# Substitutions in a nanobody directed at a Victivallales ribosome hibernation promoting factor

A phenylalanine on a β-strand, bordered by basic side chains and aromatic loop residues, marks the site addressed on the ribosome hibernation promoting factor from Victivallales. Every structure and outcome here is a computational prediction, with no laboratory measurement behind it.

Target sequence: MNLNLTGRQFDITPSIREYVEARIAAVTEDKTLNITSVNVVMDREKTRFQTNIVLNCKYHVFEATVEDFDLYKSFDAAADKINVQLTKLKEKLRDNHQAEPLREAESKSEAAAADSAE

Starting nanobody: QVQLQESGGGLVQAGGSLRLSCTTSGLTGELTLVSWFRQAPGEEREFVGAILWSDGSTDYADSVKGRFTISRDNAKNTFYLQMNSLKTEDTAVYYCAALVRDVRNKYGPQLYWGQGTQVTVSS

Folding the sequences together gives this model.
């Protein structure tokens, strides 16, 4: 899995990179999704930051874009939107084979996201 | 290296005013953007306001619009948050953040944070 992180109108510092890498690792933890790449673009326009995340897996592409005055909030919200989309895909796959542990998967994703925020 | 230091926090009565300062040191380049945030215990960090260095334009959170004003003093590398008509809801730790281009390194503008100053508004 390849992670590409780009800053526009400002540079990605080591602390930003470390934060993004930790959060994306948590979101992409489930190997059954066969995630191949994640592209994160953080763009500044005047007083606002916009984070765009494109996540590729074998047969699917997921995208989220969030704007905020807080760089980290723009990224966290975009990552949350990606995680919701991944969770919905996992539910469809489980409904085709098994109809059980949806609540546990959602709870674990939320806990992992909280841990990665550090 | 660039450091930000907030000052001017303290205890104030509701309806009162307080002026926060954010002083930059170690600045070896130009400022691009200065933002103020606040965080009350148990809550997420909340945007307060920002000033764009190039043209002085400002943005404010709806909750403080008309009561808070951001200004700058270019000669002192100091930024101010004037807080008027304070409410108990304004109680929080206030942080300044700055986007600074350091001419000594090859990177573009980088984001720096201060350590915060406490503002407490009593009824």

Numbering is sequential along each chain and follows no antibody scheme. Residues belong to the binder unless marked as the target's. In the starting model, CDR1 and CDR2 lie against target K46, T47, F49 and F69, the framework meets target F69, D70 and K73, and CDR3 reaches target F10, D11, T13 and R44. Each step is compared with the parent sequence, the best design up to that point.

## Step 1: K106→H and G108→Q

After K106→H and G108→Q in CDR3, the binder is predicted to bind tighter. G108 offers only a backbone hydrogen bond to target D11, whereas Q108 rests against target Q9 and F10 and hydrogen-bonds to the latter's backbone. H106 grazes target D11, where K106 has no steady partner, and Q110 gains contact with the same aspartate. The added side chain at 108 is a plausible cause, although neither substitution is tested alone. Both are carried forward.

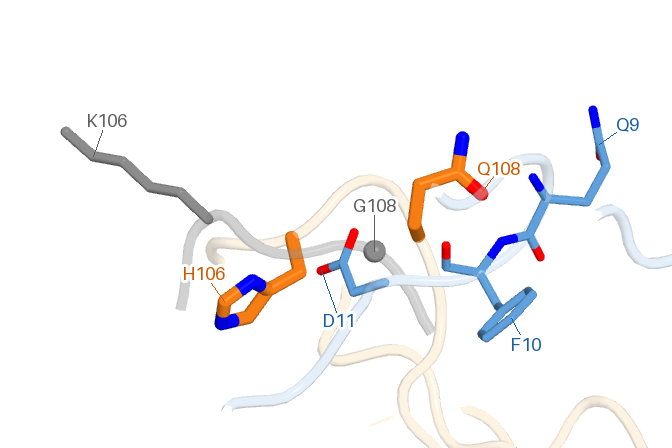
G108→Q and K106→H, with old side chains in gray, new ones in orange, and target Q9, F10 and D11 in blue. These views use one predicted model apiece and draw its polar contacts as dashes; the text follows the consensus of the predictions, so the two can differ.

## Step 2: T32→S, P109→A and L111→K

Introducing T32→S, P109→A and L111→K greatly decreases predicted affinity. In the parent, T32 brushes target R44, L111 contacts target L71, and P109 lies on target F10 while its backbone hydrogen-bonds to that of target D11. The variant cannot be placed reliably. Losing the proline ring or putting a charge against a leucine could each be responsible. The parent sequence is kept.

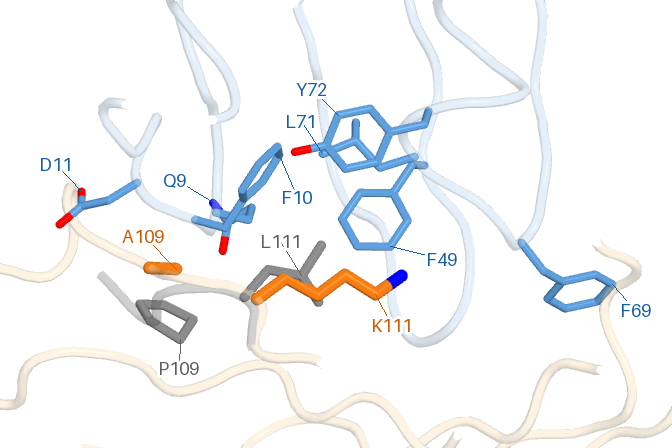
L111→K and P109→A laid onto the parent's pose, near target F10, D11, F49 and L71.

## Step 3: P109→Y and Q110→K

Combining P109→Y with Q110→K sharply weakens modelled binding, and the pair is dropped. The original residues cover target F10, D11 and T13, but the variant has no dependable pose. Lysine might seem a good partner for target D11, yet any benefit may be outweighed by exchanging a compact, rigid proline for a bulky tyrosine.

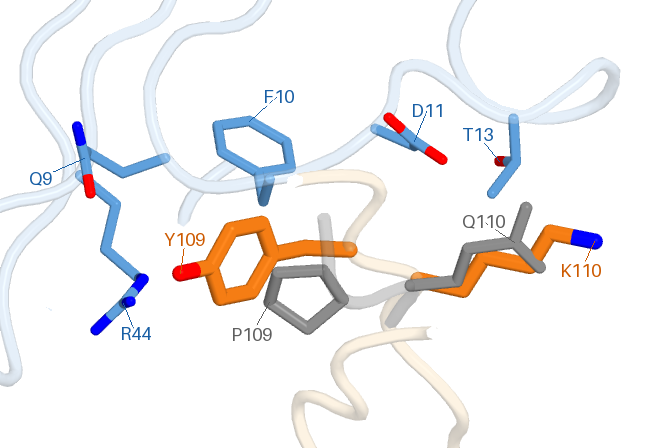
P109→Y and Q110→K laid onto the parent's pose, beside target F10, D11 and T13.

## Step 4: L111→W

Adding L111→W to the binder is expected to make binding much weaker. L111 makes a hydrophobic contact with target L71, and with tryptophan the complex becomes uncertain. Since both side chains are hydrophobic, the likely difficulty is fitting the large indole ring. Leucine stays.

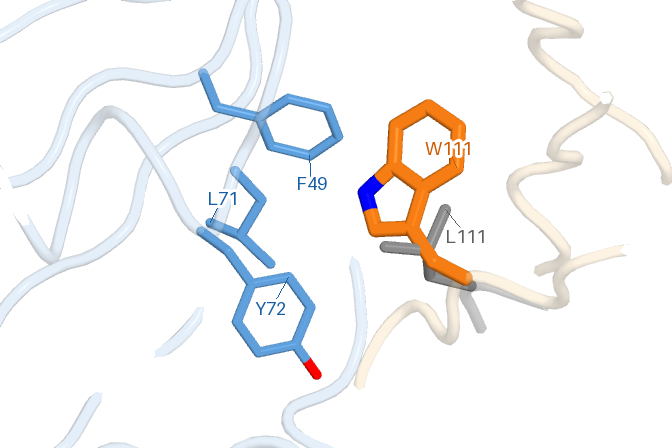
L111→W laid onto the parent's pose, among target F49, L71 and Y72.

## Step 5: L99→Q

With L99→Q, predicted binding suffers severely. L99, near the start of CDR3, lies against target R44, whose long side chain offers nonpolar surface despite its charge. The glutamine variant yields no trustworthy arrangement, suggesting that an amide cannot reproduce leucine's fit. The parent is unchanged.

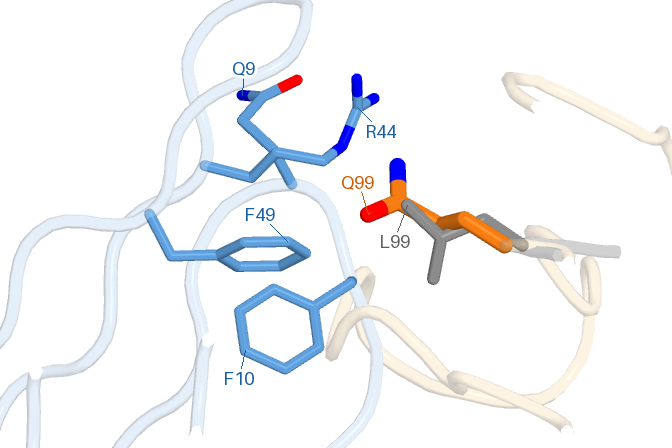
L99→Q laid onto the parent's pose, near target F10, R44 and F49.

## Step 6: L99→I

After L99→I, the binder is predicted to bind far more loosely. Isoleucine matches the size and hydrophobicity of the leucine that meets target R44, yet no reliable complex emerges. Its branch lies closer to the backbone, so shape appears to matter here as well as polarity. L99 is retained.

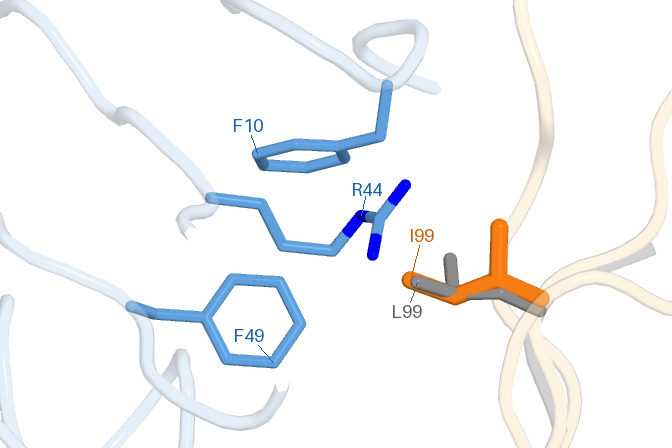
L99→I with target F10, R44 and F49.

## Step 7: D59→V and L99→Y

Introducing D59→V and L99→Y greatly lowers computed affinity, and neither is kept. D59 in CDR2 hydrogen-bonds to target T47 and touches target F69. A valine side chain cannot make that bond, and tyrosine may fit poorly where leucine meets target R44. The variant's placement is too uncertain to distinguish these explanations.

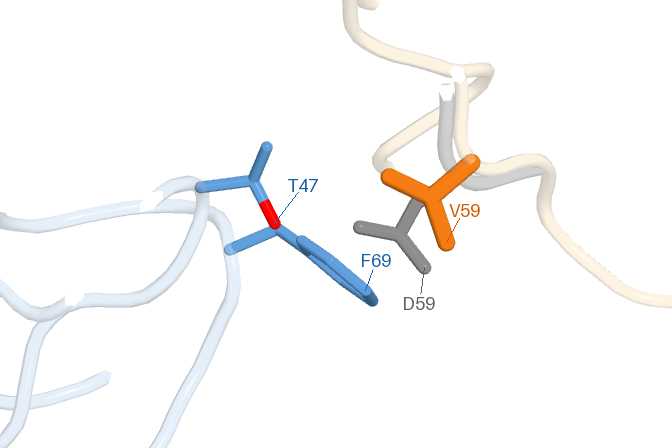
D59→V laid onto the parent's pose, beside target T47 and F69.

## Step 8: Q110→P

Q110→P strongly weakens predicted binding. Q110 lies along target D11 and T13, whereas the variant has no well-defined position. Proline removes the long polar side chain and restricts the backbone, which may disturb the neighbouring hydrogen bond between P109 and target D11. The parent sequence stands.

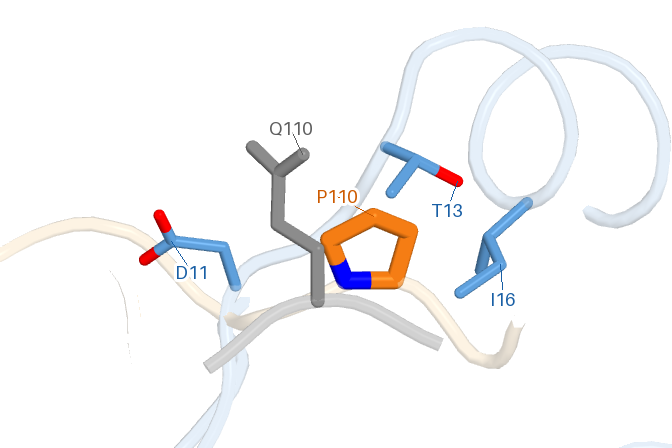
Q110→P laid onto the parent's pose, near target D11, T13 and I16.

## Step 9: V100→I

Adding V100→I is expected to make binding tighter. Neither side chain at this CDR3 position touches the target steadily, and a salt bridge between binder E44 and target K73 disappears, so the contacts do not explain the gain. I100 joins H106 and Q108 in the parent sequence.

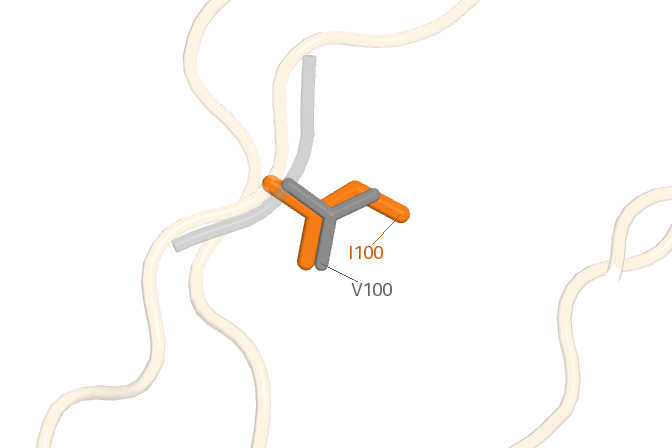
V100→I, with no target residue near enough to draw.

## Step 10: L33→I, D59→E and L99→V

With L33→I, D59→E and L99→V, modelled binding suffers heavily. In the parent, L33 contacts target T47 and F49, D59 meets target T47 and F69, and L99 now touches target F49 as well as R44. Each substitution preserves chemical class but alters branching or reach, and the variant has no credible pose, which suggests that geometry matters. All three are discarded.

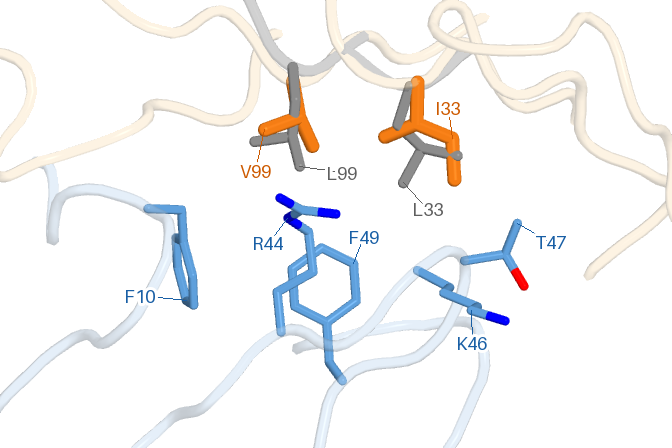
L33→I and L99→V laid onto the parent's pose, near target R44, T47 and F49.

## Step 11: D59→P and L99→I

After D59→P and L99→I, the binder is expected to bind much more loosely, so the parent is retained. Proline lacks the carboxylate that bonds to target T47, and the complex cannot be modelled with confidence. Because L99→I, facing target R44, is already damaging alone, this step says little about position 59.

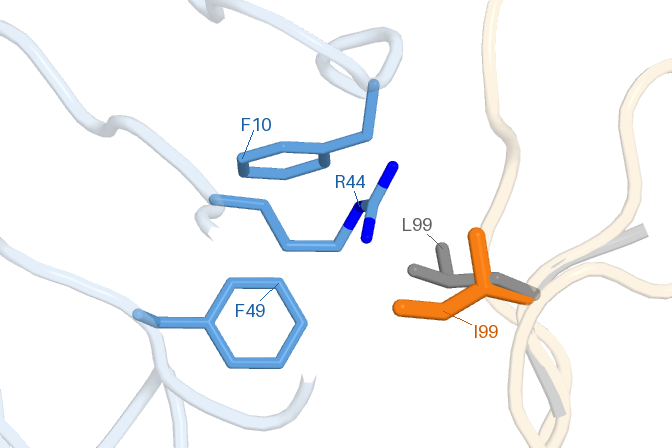
L99→I laid onto the parent's pose, with target F10, R44 and F49.

## Step 12: L33→V

Introducing L33→V into CDR1 sharply decreases predicted affinity. Leucine spans target T47 and F49, and the shorter, β-branched valine probably cannot cover the same surface, although there is no reliable pose to confirm this. The substitution is not carried forward.

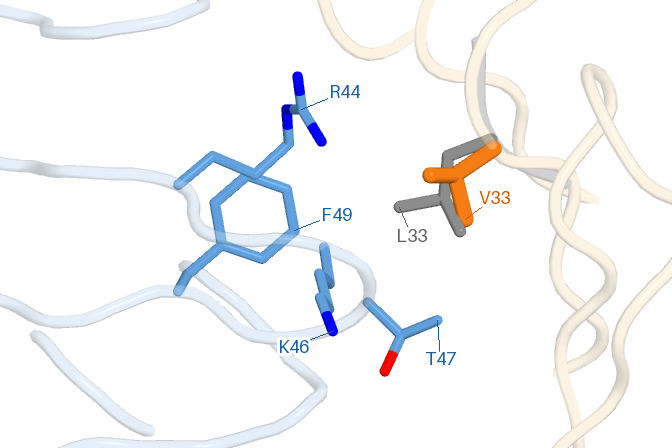
L33→V laid onto the parent's pose, near target K46, T47 and F49.

## Step 13: L52→E, D59→M and L99→Q

Together, L52→E, D59→M and L99→Q greatly weaken computed binding. L52 in CDR2 leans on target K46, with which glutamate could in principle pair, but no convincing complex results. Methionine gives up the carboxylate facing target T47, and L99→Q is harmful by itself, so the effect of E52 remains unknown. The parent is kept.

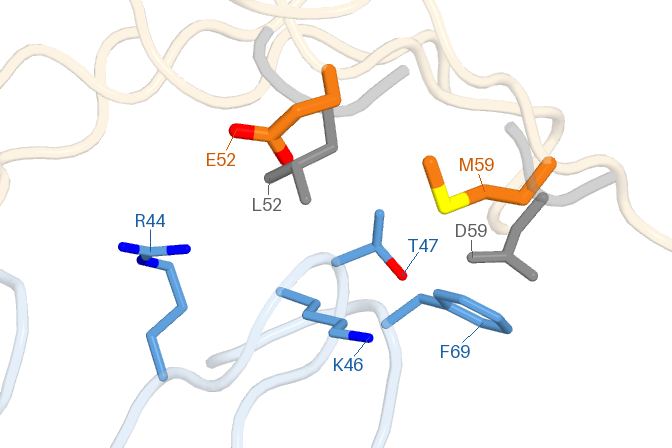
D59→M and L52→E laid onto the parent's pose, beside target K46, T47 and F69.

## Step 14: T32→E, L33→F and Y107→S

Adding T32→E, L33→F and Y107→S is predicted to make binding tighter. Where T32 only brushes target R44, E32 forms a salt bridge with it. F33 keeps leucine's contacts with target T47 and F49 and extends to target K46. S107, like the tyrosine it replaces, only grazes target D11.

Nearby, L52 gains contact with target T47, D59 trades its hydrogen bond to that threonine for a salt bridge with target R48, and L99 loses touch with target F49. An added acid and a broader hydrophobic side chain plausibly suit this basic, partly aromatic stretch, though their contributions are not separated. All three substitutions enter the parent sequence.

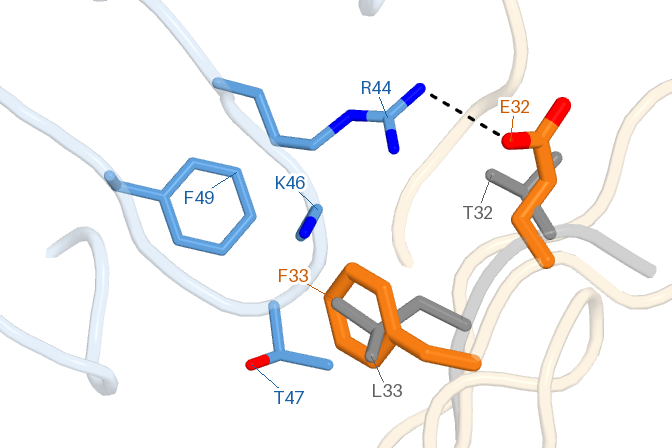
L33→F and T32→E with target R44, K46, T47 and F49.

## Step 15: E32→R and L52→M

With E32→R and L52→M, predicted binding suffers greatly. Arginine replaces the salt bridge partner of target R44 with a like charge, and methionine alters the side chain resting on target K46 and T47. Repulsion is a reasonable inference, but the pose is uncertain and either substitution may contribute. Neither is adopted.

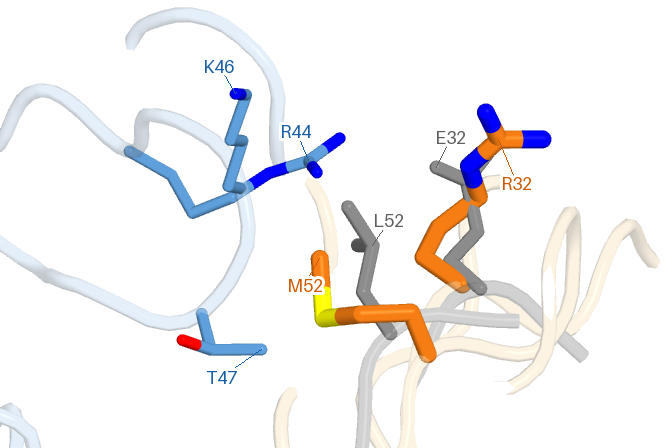
L52→M and E32→R laid onto the parent's pose, near target R44, K46 and T47.

## Step 16: F33→Y, A50→S and D59→N

After F33→Y, A50→S and D59→N, the binder is predicted to bind far more loosely. Y33 still meets target T47 and F49 but loses target K46, while S50 contacts target T47 as alanine does. Neutral N59 loses both the salt bridge to target R48 and the contact with target F69, and merely skims target T47. These losses apparently outweigh a hydrogen bond gained between Q108 and the backbone of target F10. The parent stands.

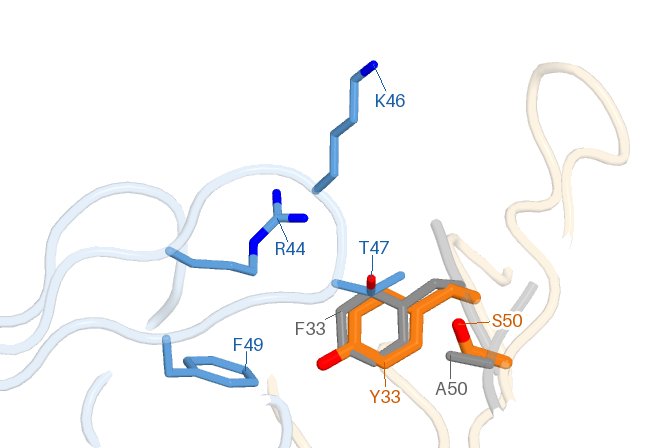
F33→Y and A50→S with target K46, T47 and F49.

## Step 17: I51→L, L52→R and S107→R

Introducing I51→L, L52→R and S107→R greatly decreases modelled affinity, and none is kept. I51 and S107 have only marginal contacts, with target T47 and D11 respectively, whereas L52 rests on target K46 and T47. An arginine beside that lysine may be repelled, although the variant gives no dependable structure in which to check.

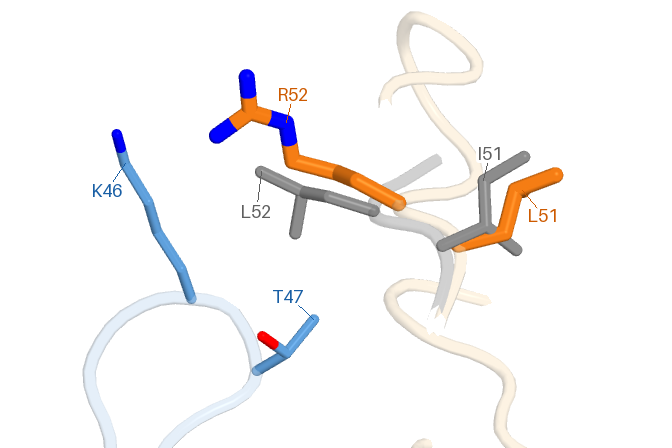
L52→R and I51→L laid onto the parent's pose, beside target K46 and T47.

## Step 18: I51→L, D59→V and P109→F

The combination of I51→L, D59→V and P109→F severely weakens predicted binding. I51 hardly reaches target T47, so the other two substitutions are likelier causes: valine cannot form the salt bridge with target R48, and phenylalanine may disrupt proline's fit against target Q9, F10 and D11. The variant's placement is unresolved, and the parent is retained.

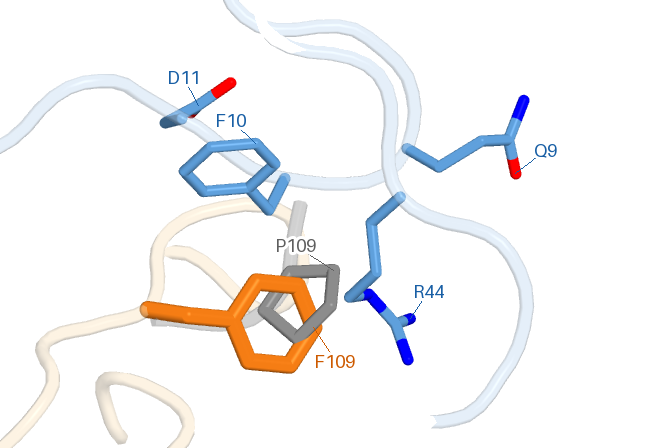
P109→F with target Q9, F10 and D11.

## The design with T32→E, L33→F, V100→I, K106→H, Y107→S and G108→Q

The best design is that of step 14, which includes the substitutions of steps 1 and 9. It is predicted to bind far better than the starting nanobody, and its interface is modelled with confidence.

Final sequence: QVQLQESGGGLVQAGGSLRLSCTTSGLTGELEFVSWFRQAPGEEREFVGAILWSDGSTDYADSVKGRFTISRDNAKNTFYLQMNSLKTEDTAVYYCAALIRDVRNHSQPQLYWGQGTQVTVSS

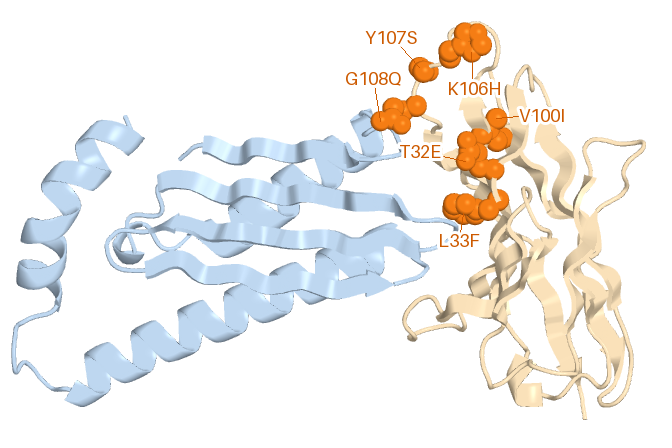
The whole final complex, with the target in pale blue, the binder in pale orange, and side chains that differ from the start as orange spheres.

## What the target asks of a binder

Along target R44 to F49, the predictions favor acids combined with hydrophobic packing. E32 and D59 pair with target R44 and R48, F33 covers target K46, T47 and F49, and A50 and L52 close around target T47. Position 99 favors leucine against target R44, with even isoleucine a poor replacement.

At the loop from target Q9 to T13, the favored residues are a compact proline at 109, bonded backbone to backbone with target D11, and glutamines at 108 and 110. Position 111 suits a medium-sized hydrophobic side chain against target F49 and L71, and isoleucine is preferred to valine at 100 despite lacking a steady contact. Framework residues F37, F47 and W113 cover target F69, D70 and Y72, and R45 pairs with target D70, although no step tests these positions.

The predictions argue directly against valine at 33, glutamine or isoleucine at 99, proline at 110 and tryptophan at 111. Positive charge at 32, 52 or 111 and replacement of D59 or P109 also appear unfavorable, but that evidence comes only from combined substitutions.